The binder covered a patch on a glycoside hydrolase from Cytophagales made up of a short, largely nonpolar helix, the strands beside it, and a long loop rich in serine and glycine. All structures and binding outcomes described here were computed, not measured.

Target sequence: MARTYTGTPYRSGGTSTSGIDCSGLLYAAFNTVGLQMPRISWQQSEIGYEVEVDKVRPGDLLFFVPDKGKAGYISHTGIVTEVRSRADIRFIHASSSRGVREDNLFTDYFKGRFVKAVRPF

Starting minibinder, 67 residues: QEIVMKGSDYELIARIRMVDGKARINFTLYRNGRRRSVLLEADSLKTEEQARDFARRFMRALRAILQ

In silico complex, binder last:
Amino acid sequence: MARTYTGTPYRSGGTSTSGIDCSGLLYAAFNTVGLQMPRISWQQSEIGYEVEVDKVRPGDLLFFVPDKGKAGYISHTGIVTEVRSRADIRFIHASSSRGVREDNLFTDYFKGRFVKAVRPF
Amino acid sequence: QEIVMKGSDYELIARIRMVDGKARINFTLYRNGRRRSVLLEADSLKTEEQARDFARRFMRALRAILQ
């Protein structure tokens, strides 16, 4: 489900029955600001360069694996919106089952699955 | 139903419609005399309040990227 208008309009999600997935959120967000982002999360993790967690800023991307404490393929991603403190980094992400959420990187769930932060520009 | 965010050199507008029990949200960026729009449809956004909350979060992500 896509529509083109003067000024480069875009319809995200296509035929998504439950909403935007995690990599689709990044894709839609960057496309809105005129930047091309790969559609698949692991490809998104390779755009730009890795940044240390203590140097993360709004607009950086966070990448996660499915199993706590294990190496694996990147299965989830989100966009940092706010660094409130060294133990509270807010990011926005989406899943097809839960919709769009704001969460803190340093909750046990996300901290245990975190792989890397990337600055895509 | 509009939500507006302005930055130093841009303006972001989200326009929300509820159609057949789901949200349709048009996100428009005005910058450098140019206009870009994305239409987003999400079945998981069942109420206008949910759609507005999503739109605000998405626009915060856009603002973060534009910084």

At the outset, the binder's helix laid Phe58, Leu62 and Ile65 against the target helix around Ala29, while Phe54 met target Val100. The binder's fourth strand ran along the target loop, forming backbone hydrogen bonds with Tyr10. Each mutant was made from the running best binder and compared with it.

The K22R, E41D mutant's affinity for the target was estimated to be close to that of the starting design. Binder position 22 had no lasting contact as lysine or arginine, and shortening Glu41 removed its faint contact with target Arg11. The binder shifted, and its Val38 and Leu39 lost their hold on target Tyr10. The starting design was retained.

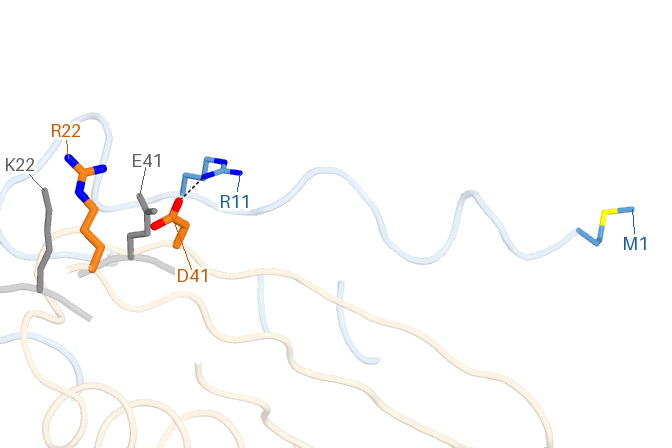
E41D and K22R near target Met1 and Arg11, with old side chains in gray, new ones in orange and target residues in blue. The close-ups each come from a single predicted structure, whose polar contacts are dashed; the discussion ignores those that don't recur across predictions.

For the binder carrying E41D, A42L and S44D, predicted association with the target was strongly favored, making it the new running best. Asp44 rested against target Ser18, which serine had only grazed. Leu42 brushed target Ile20 instead of Gly19, and Asp41 stayed marginally in touch with target Arg11. The binder's helix also traded contacts, with Ala64 gaining target Thr81 and Ile65 gaining target Val33. Better overall seating may explain the gain, but no single mutation can be credited.

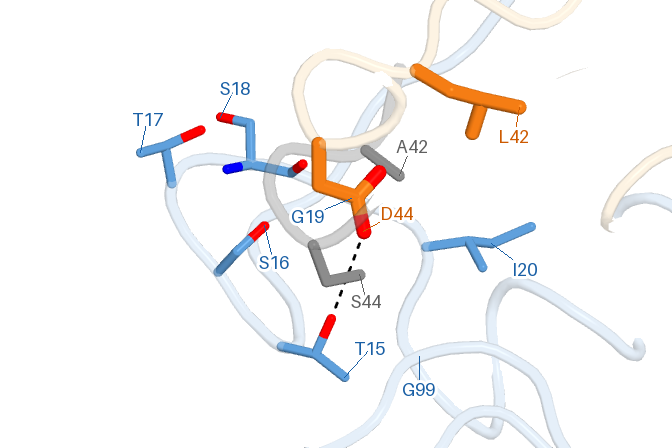
S44D and A42L beside target Ser18, Gly19 and Ile20.

Modeled next were R36Q, V38H and I65V, which appeared to impair binding severely and were dropped. Gln36 lost arginine's hydrogen bond to the backbone of target Asn31, and His38 lay against target Ala28 and Thr32 rather than Asn31 and Thr32. Ile65 had reached target Ala29, Phe30, Val33 and Ile79, whereas valine reached only Phe30, probably leaving this nonpolar pocket underfilled.

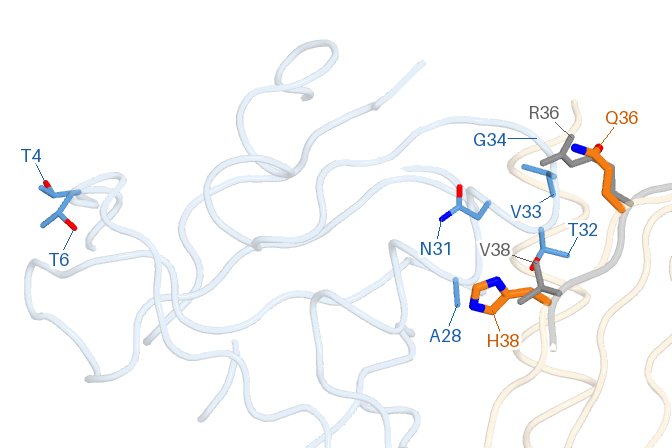
R36Q and V38H with target Ala28, Asn31, Thr32 and Gly34.

R35E with D44S was predicted to be a wash. Glu35 formed a backbone hydrogen bond with target Tyr5, which arginine had merely skimmed. Ser44 kept the contact with target Ser18, added Thr17, and hydrogen-bonded to the backbone of Ser16 and Gly19. These extra contacts brought no evident benefit, and the running best stood.

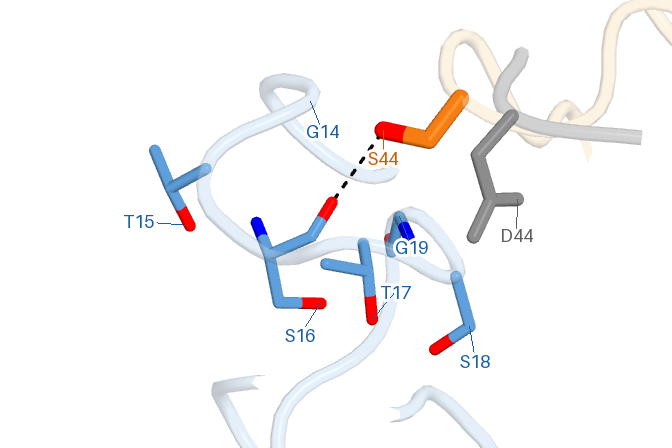
D44S against the target loop from Gly14 to Gly19.

Consider R35S, F54L and F58L. Predicted affinity fell far below that of the running best, and the mutant, which could not be placed reliably on the target, was set aside. Arg35 had been peripheral, but Phe54 had covered target Ile20 and Val100, and Phe58 target Leu25, Ala28 and Ala29. Leucine may be too small to replace these broad rings.

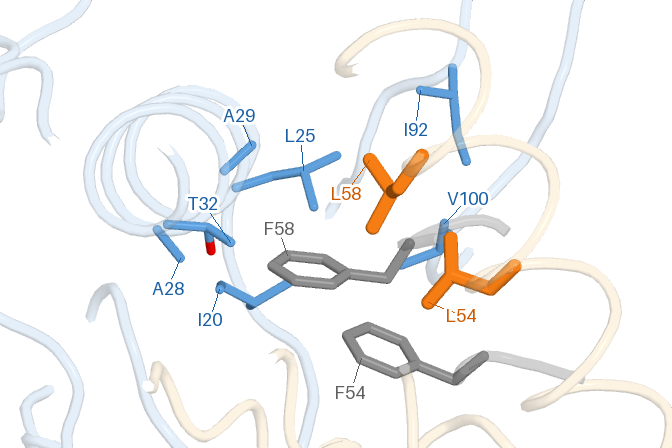
F54L and F58L among target Ile20, Leu25, Ala28, Ala29 and Val100.

The K22R, N32D, L62V mutant's affinity was estimated to be higher than that of the running best, and all three mutations were carried forward. Val62 touched target Ala29 and Thr32 just as leucine had, and binder Leu29 gained contact with that threonine, perhaps because the smaller valine left room. Binder position 32 remained off the interface. Arg22, unlike lysine, approached target Arg11, a pairing of like charges that does not readily explain a gain.

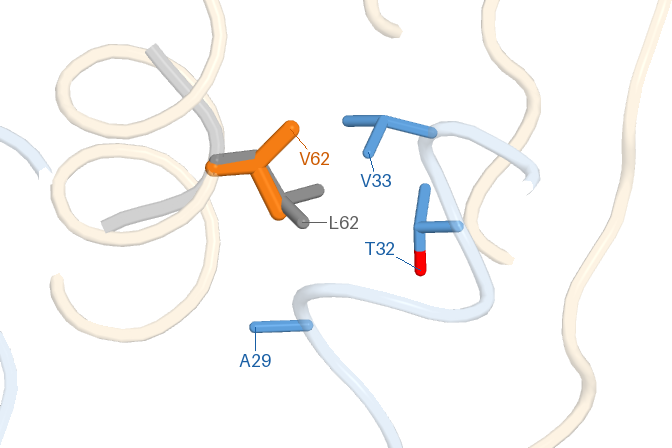
L62V facing target Ala29, Thr32 and Val33.

For the binder carrying L39V, R60H and I65W, computed association was heavily disfavored relative to the running best, which was kept. Val39 lost leucine's light contacts with the target loop, and His60 lost arginine's contact with target Ile92. Trp65 retained isoleucine's partners and added target Gly59 and Phe121, but the binder moved and its Phe54 left target Ile20. A bulky ring may gain contacts locally while unseating the rest of an interface.

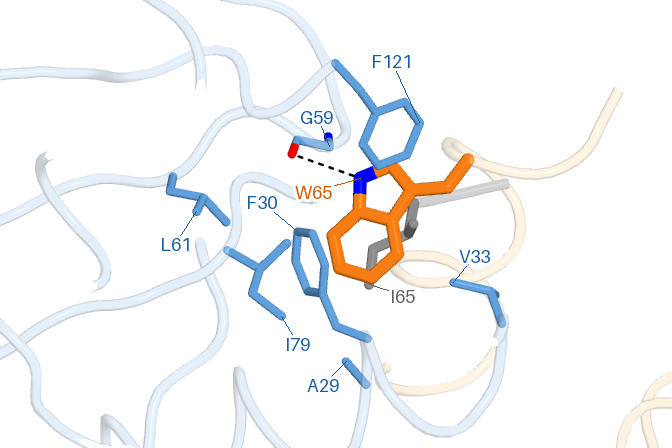
I65W among target Phe30, Val33, Gly59, Ile79 and Phe121.

When R31V and D41P were modeled, they appeared to weaken binding greatly, leaving no dependable bound arrangement, and neither was kept. Arg31 had hydrogen-bonded to the backbone of target Val33, and Asp41 by now had a salt bridge with target Arg11. Neither replacement can supply those interactions, and proline, lacking a backbone NH, may also have disrupted the strand.

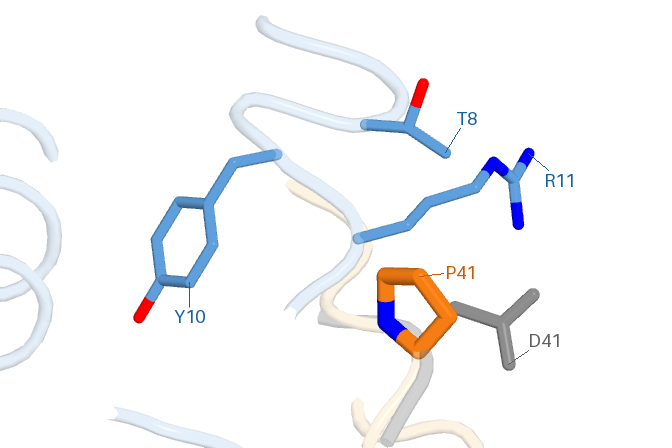
D41P laid onto the earlier design's pose, near target Thr8, Tyr10 and Arg11.

G33F, V38F and A64L together were predicted to be a major setback and were discarded. The mutant's position on the target was uncertain. Binder Gly33 had made no stable contact, but Val38 had sat against target Asn31 and Thr32, and Ala64 against target Pro58 and Thr81, with a backbone hydrogen bond to Gly59. Larger side chains plausibly crowded these close approaches.

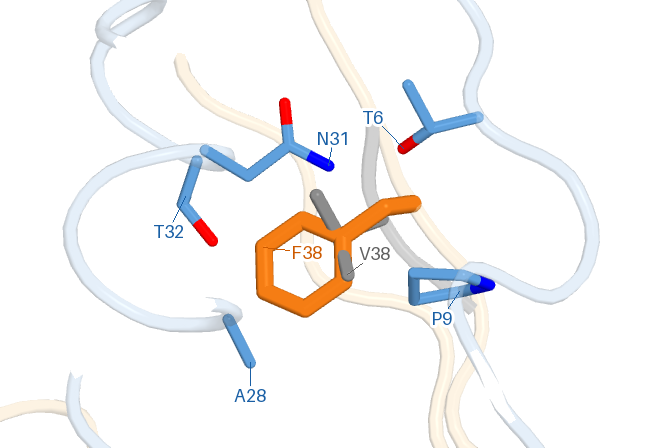
V38F laid onto the earlier design's pose, beside target Pro9, Asn31 and Thr32.

Take R35E, L39S and D44H. Modeled affinity was neither raised nor lowered appreciably, so the running best stayed. Binder position 35 still only brushed the start of the target chain, while Ser39 replaced leucine's glancing contacts with a backbone hydrogen bond to target Tyr10. His44 stayed against target Ser18 and Gly19 but lost aspartate's hydrogen bond to the latter. These positions seemed to accept quite different side chains.

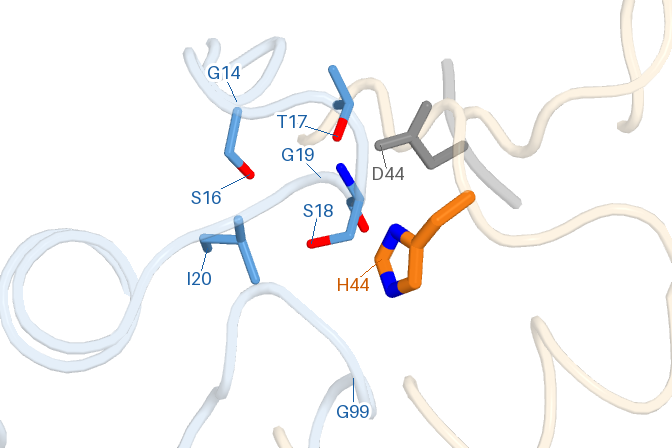
D44H beside target Thr17, Ser18 and Gly19.

The L12A, L42Y, A64L mutant's affinity was estimated to be far lower than that of the running best. It gave no trustworthy complex and was not retained. Leu12 had only grazed target Thr32, and Leu42 target Ser12, Gly19 and Ile20. Leucine may again have been too large for Ala64's place against target Pro58 and Thr81, although trimming Leu12 could also have loosened the binder's own fold.

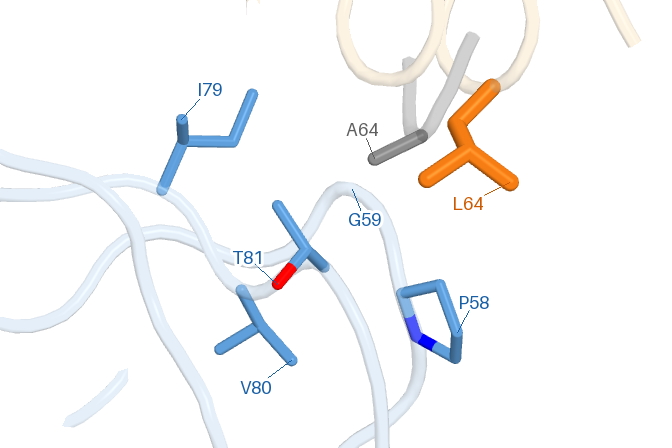
A64L near target Pro58, Gly59 and Thr81.

For the binder carrying R35P, V38A and L39S, association was predicted to be strongly disfavored, leaving the running best in place. Pro35 and Ser39 lost their predecessors' faint contacts, Ala38 scarcely reached target Asn31 and Thr32 where valine had fitted closely, and the binder shifted. Since L39S had been tolerated earlier, the likelier causes were a proline in the strand and the loss of valine's bulk.

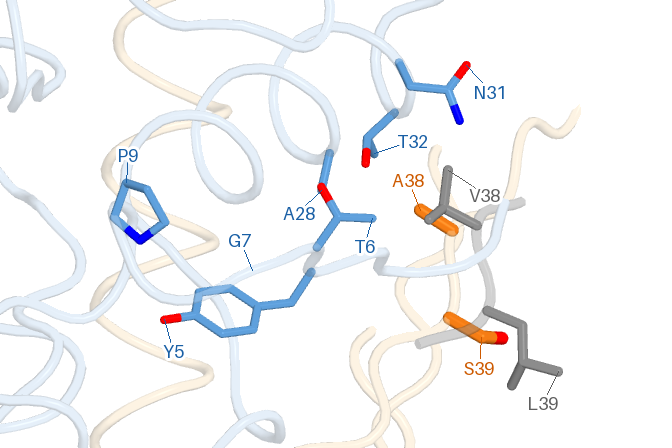
V38A and L39S with target Tyr5, Pro9, Asn31 and Thr32.

The modeled combination of R36N, F54Y and I65Y appeared to impair binding sharply and was rejected. No convincing placement emerged. Arg36 had lain against target Gly34, while Phe54 and Ile65 had occupied nonpolar sites around target Ile20 and Phe30, respectively. Tyrosine's hydroxyl is costly to bury without a partner, and its ring may have overfilled isoleucine's site.

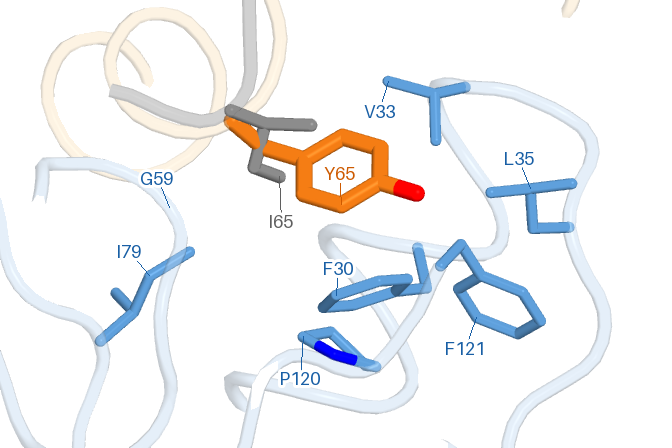
I65Y among target Phe30, Val33, Ile79 and Phe121.

D44S with D53E was predicted to be an improvement and became the running best. Aspartate at binder position 44 had hydrogen-bonded to the backbone of target Gly19; serine bonded to both Ser16 and Gly19 and nestled against Thr17 and Ser18. A small hydroxyl group plausibly suits this exposed backbone. Elsewhere, binder Arg22 and Gly33 gained hydrogen bonds to target Ser12 and Arg3, respectively. Yet D44S had been neutral alongside R35E, and binder helix position 53 made no lasting contact before or after, so the source of the gain remained unclear.

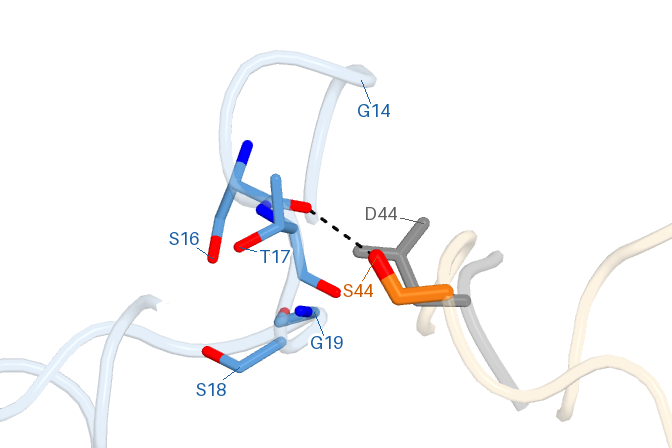
D44S with target Ser16, Thr17, Ser18 and Gly19.

Consider R35E, S44T and I65M. Relative to the running best, computed affinity was greatly lowered, and none was adopted. Glu35 lost the backbone pairing that Arg35 now had with target Arg3 and Tyr5. Thr44 bonded to the backbone of target Ser18 in place of Ser16 and Gly19, and Met65 lost target Val33. Strand, loop and helix may all have contributed.

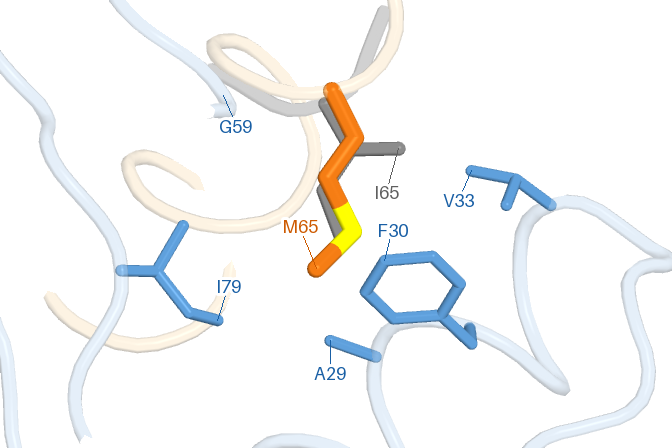
I65M facing target Ala29, Phe30, Val33 and Ile79.

The G33L, F54M, A64M mutant's affinity was estimated to be much lower than that of the running best, which stood. Leu33 lost glycine's backbone hydrogen bond to target Arg3, perhaps because glycine permits turns that leucine resists. Met54 held target Ile20 but not Val100, and Met64 exchanged target Pro58 for Ile79. The salt bridge from binder Arg60 to target Glu102 also disappeared.

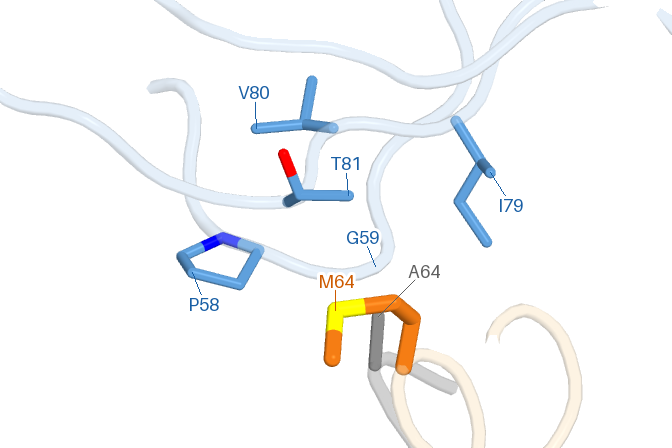
A64M beside target Pro58, Ile79 and Thr81.

For the binder carrying R35E, S37P and L42A, predicted association was heavily disfavored, and the mutations were dropped. Glu35 lost backbone bonds to target Arg3 and Tyr5, and Pro37 lost serine's to target Tyr5 and Gly7, consistent with proline's inability to donate a hydrogen bond. Leu42 had come to rest on target Tyr10, whereas alanine only grazed Ser18.

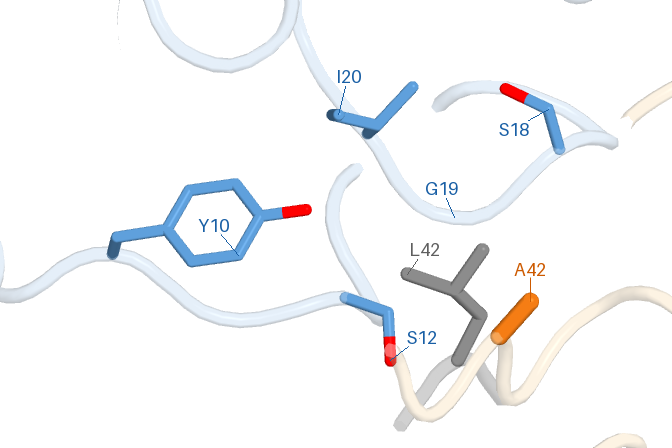
L42A near target Tyr10, Ser12 and Ser18.

The best design overall was the one produced by D44S and D53E. It differed from the start by K22R, N32D, E41D, A42L, D53E and L62V, with position 44 back at serine. It was predicted to bind far better than the starting design, with a confidently modeled interface.

Final sequence: QEIVMKGSDYELIARIRMVDGRARINFTLYRDGRRRSVLLDLDSLKTEEQAREFARRFMRAVRAILQ

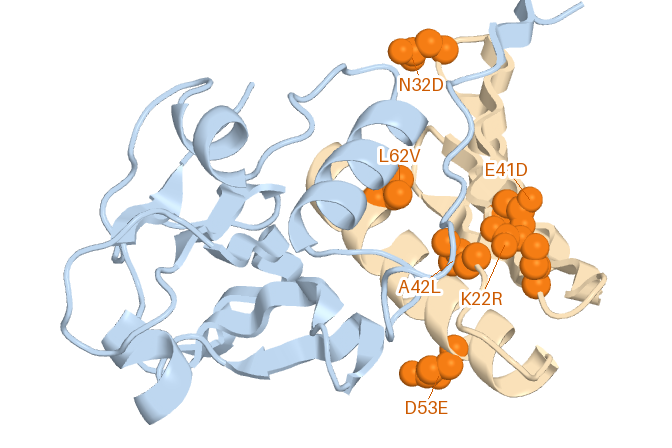
The whole final complex, with the target in pale blue, the binder in pale orange and side chains that differ from the start as orange spheres.

Against this target, the predictions favored a binder helix with closely fitted nonpolar side chains: Phe54 over target Ile20 and Val100, Phe58 and a compact Val62 on the target helix, a small Ala64 by target Pro58, and Ile65 in the pocket lined by target Phe30, Val33 and Ile79. Binder Arg60 complemented target Glu102. They also favored an unbroken binder strand, from Arg35 to Asp41, pairing with the target backbone between Arg3 and Ser12. In and around it, the preferred design had Arg36 and a medium-sized Val38 at target Asn31, an acidic Asp41 by target Arg11, a nonpolar Leu42 on target Tyr10, and a small polar residue at position 44.

The predictions disfavored mutants that put proline in that strand, replaced either interface phenylalanine, enlarged Ala64, or exchanged Val38 or Ile65. Because those mutations always came with others, they are patterns to avoid rather than isolated effects.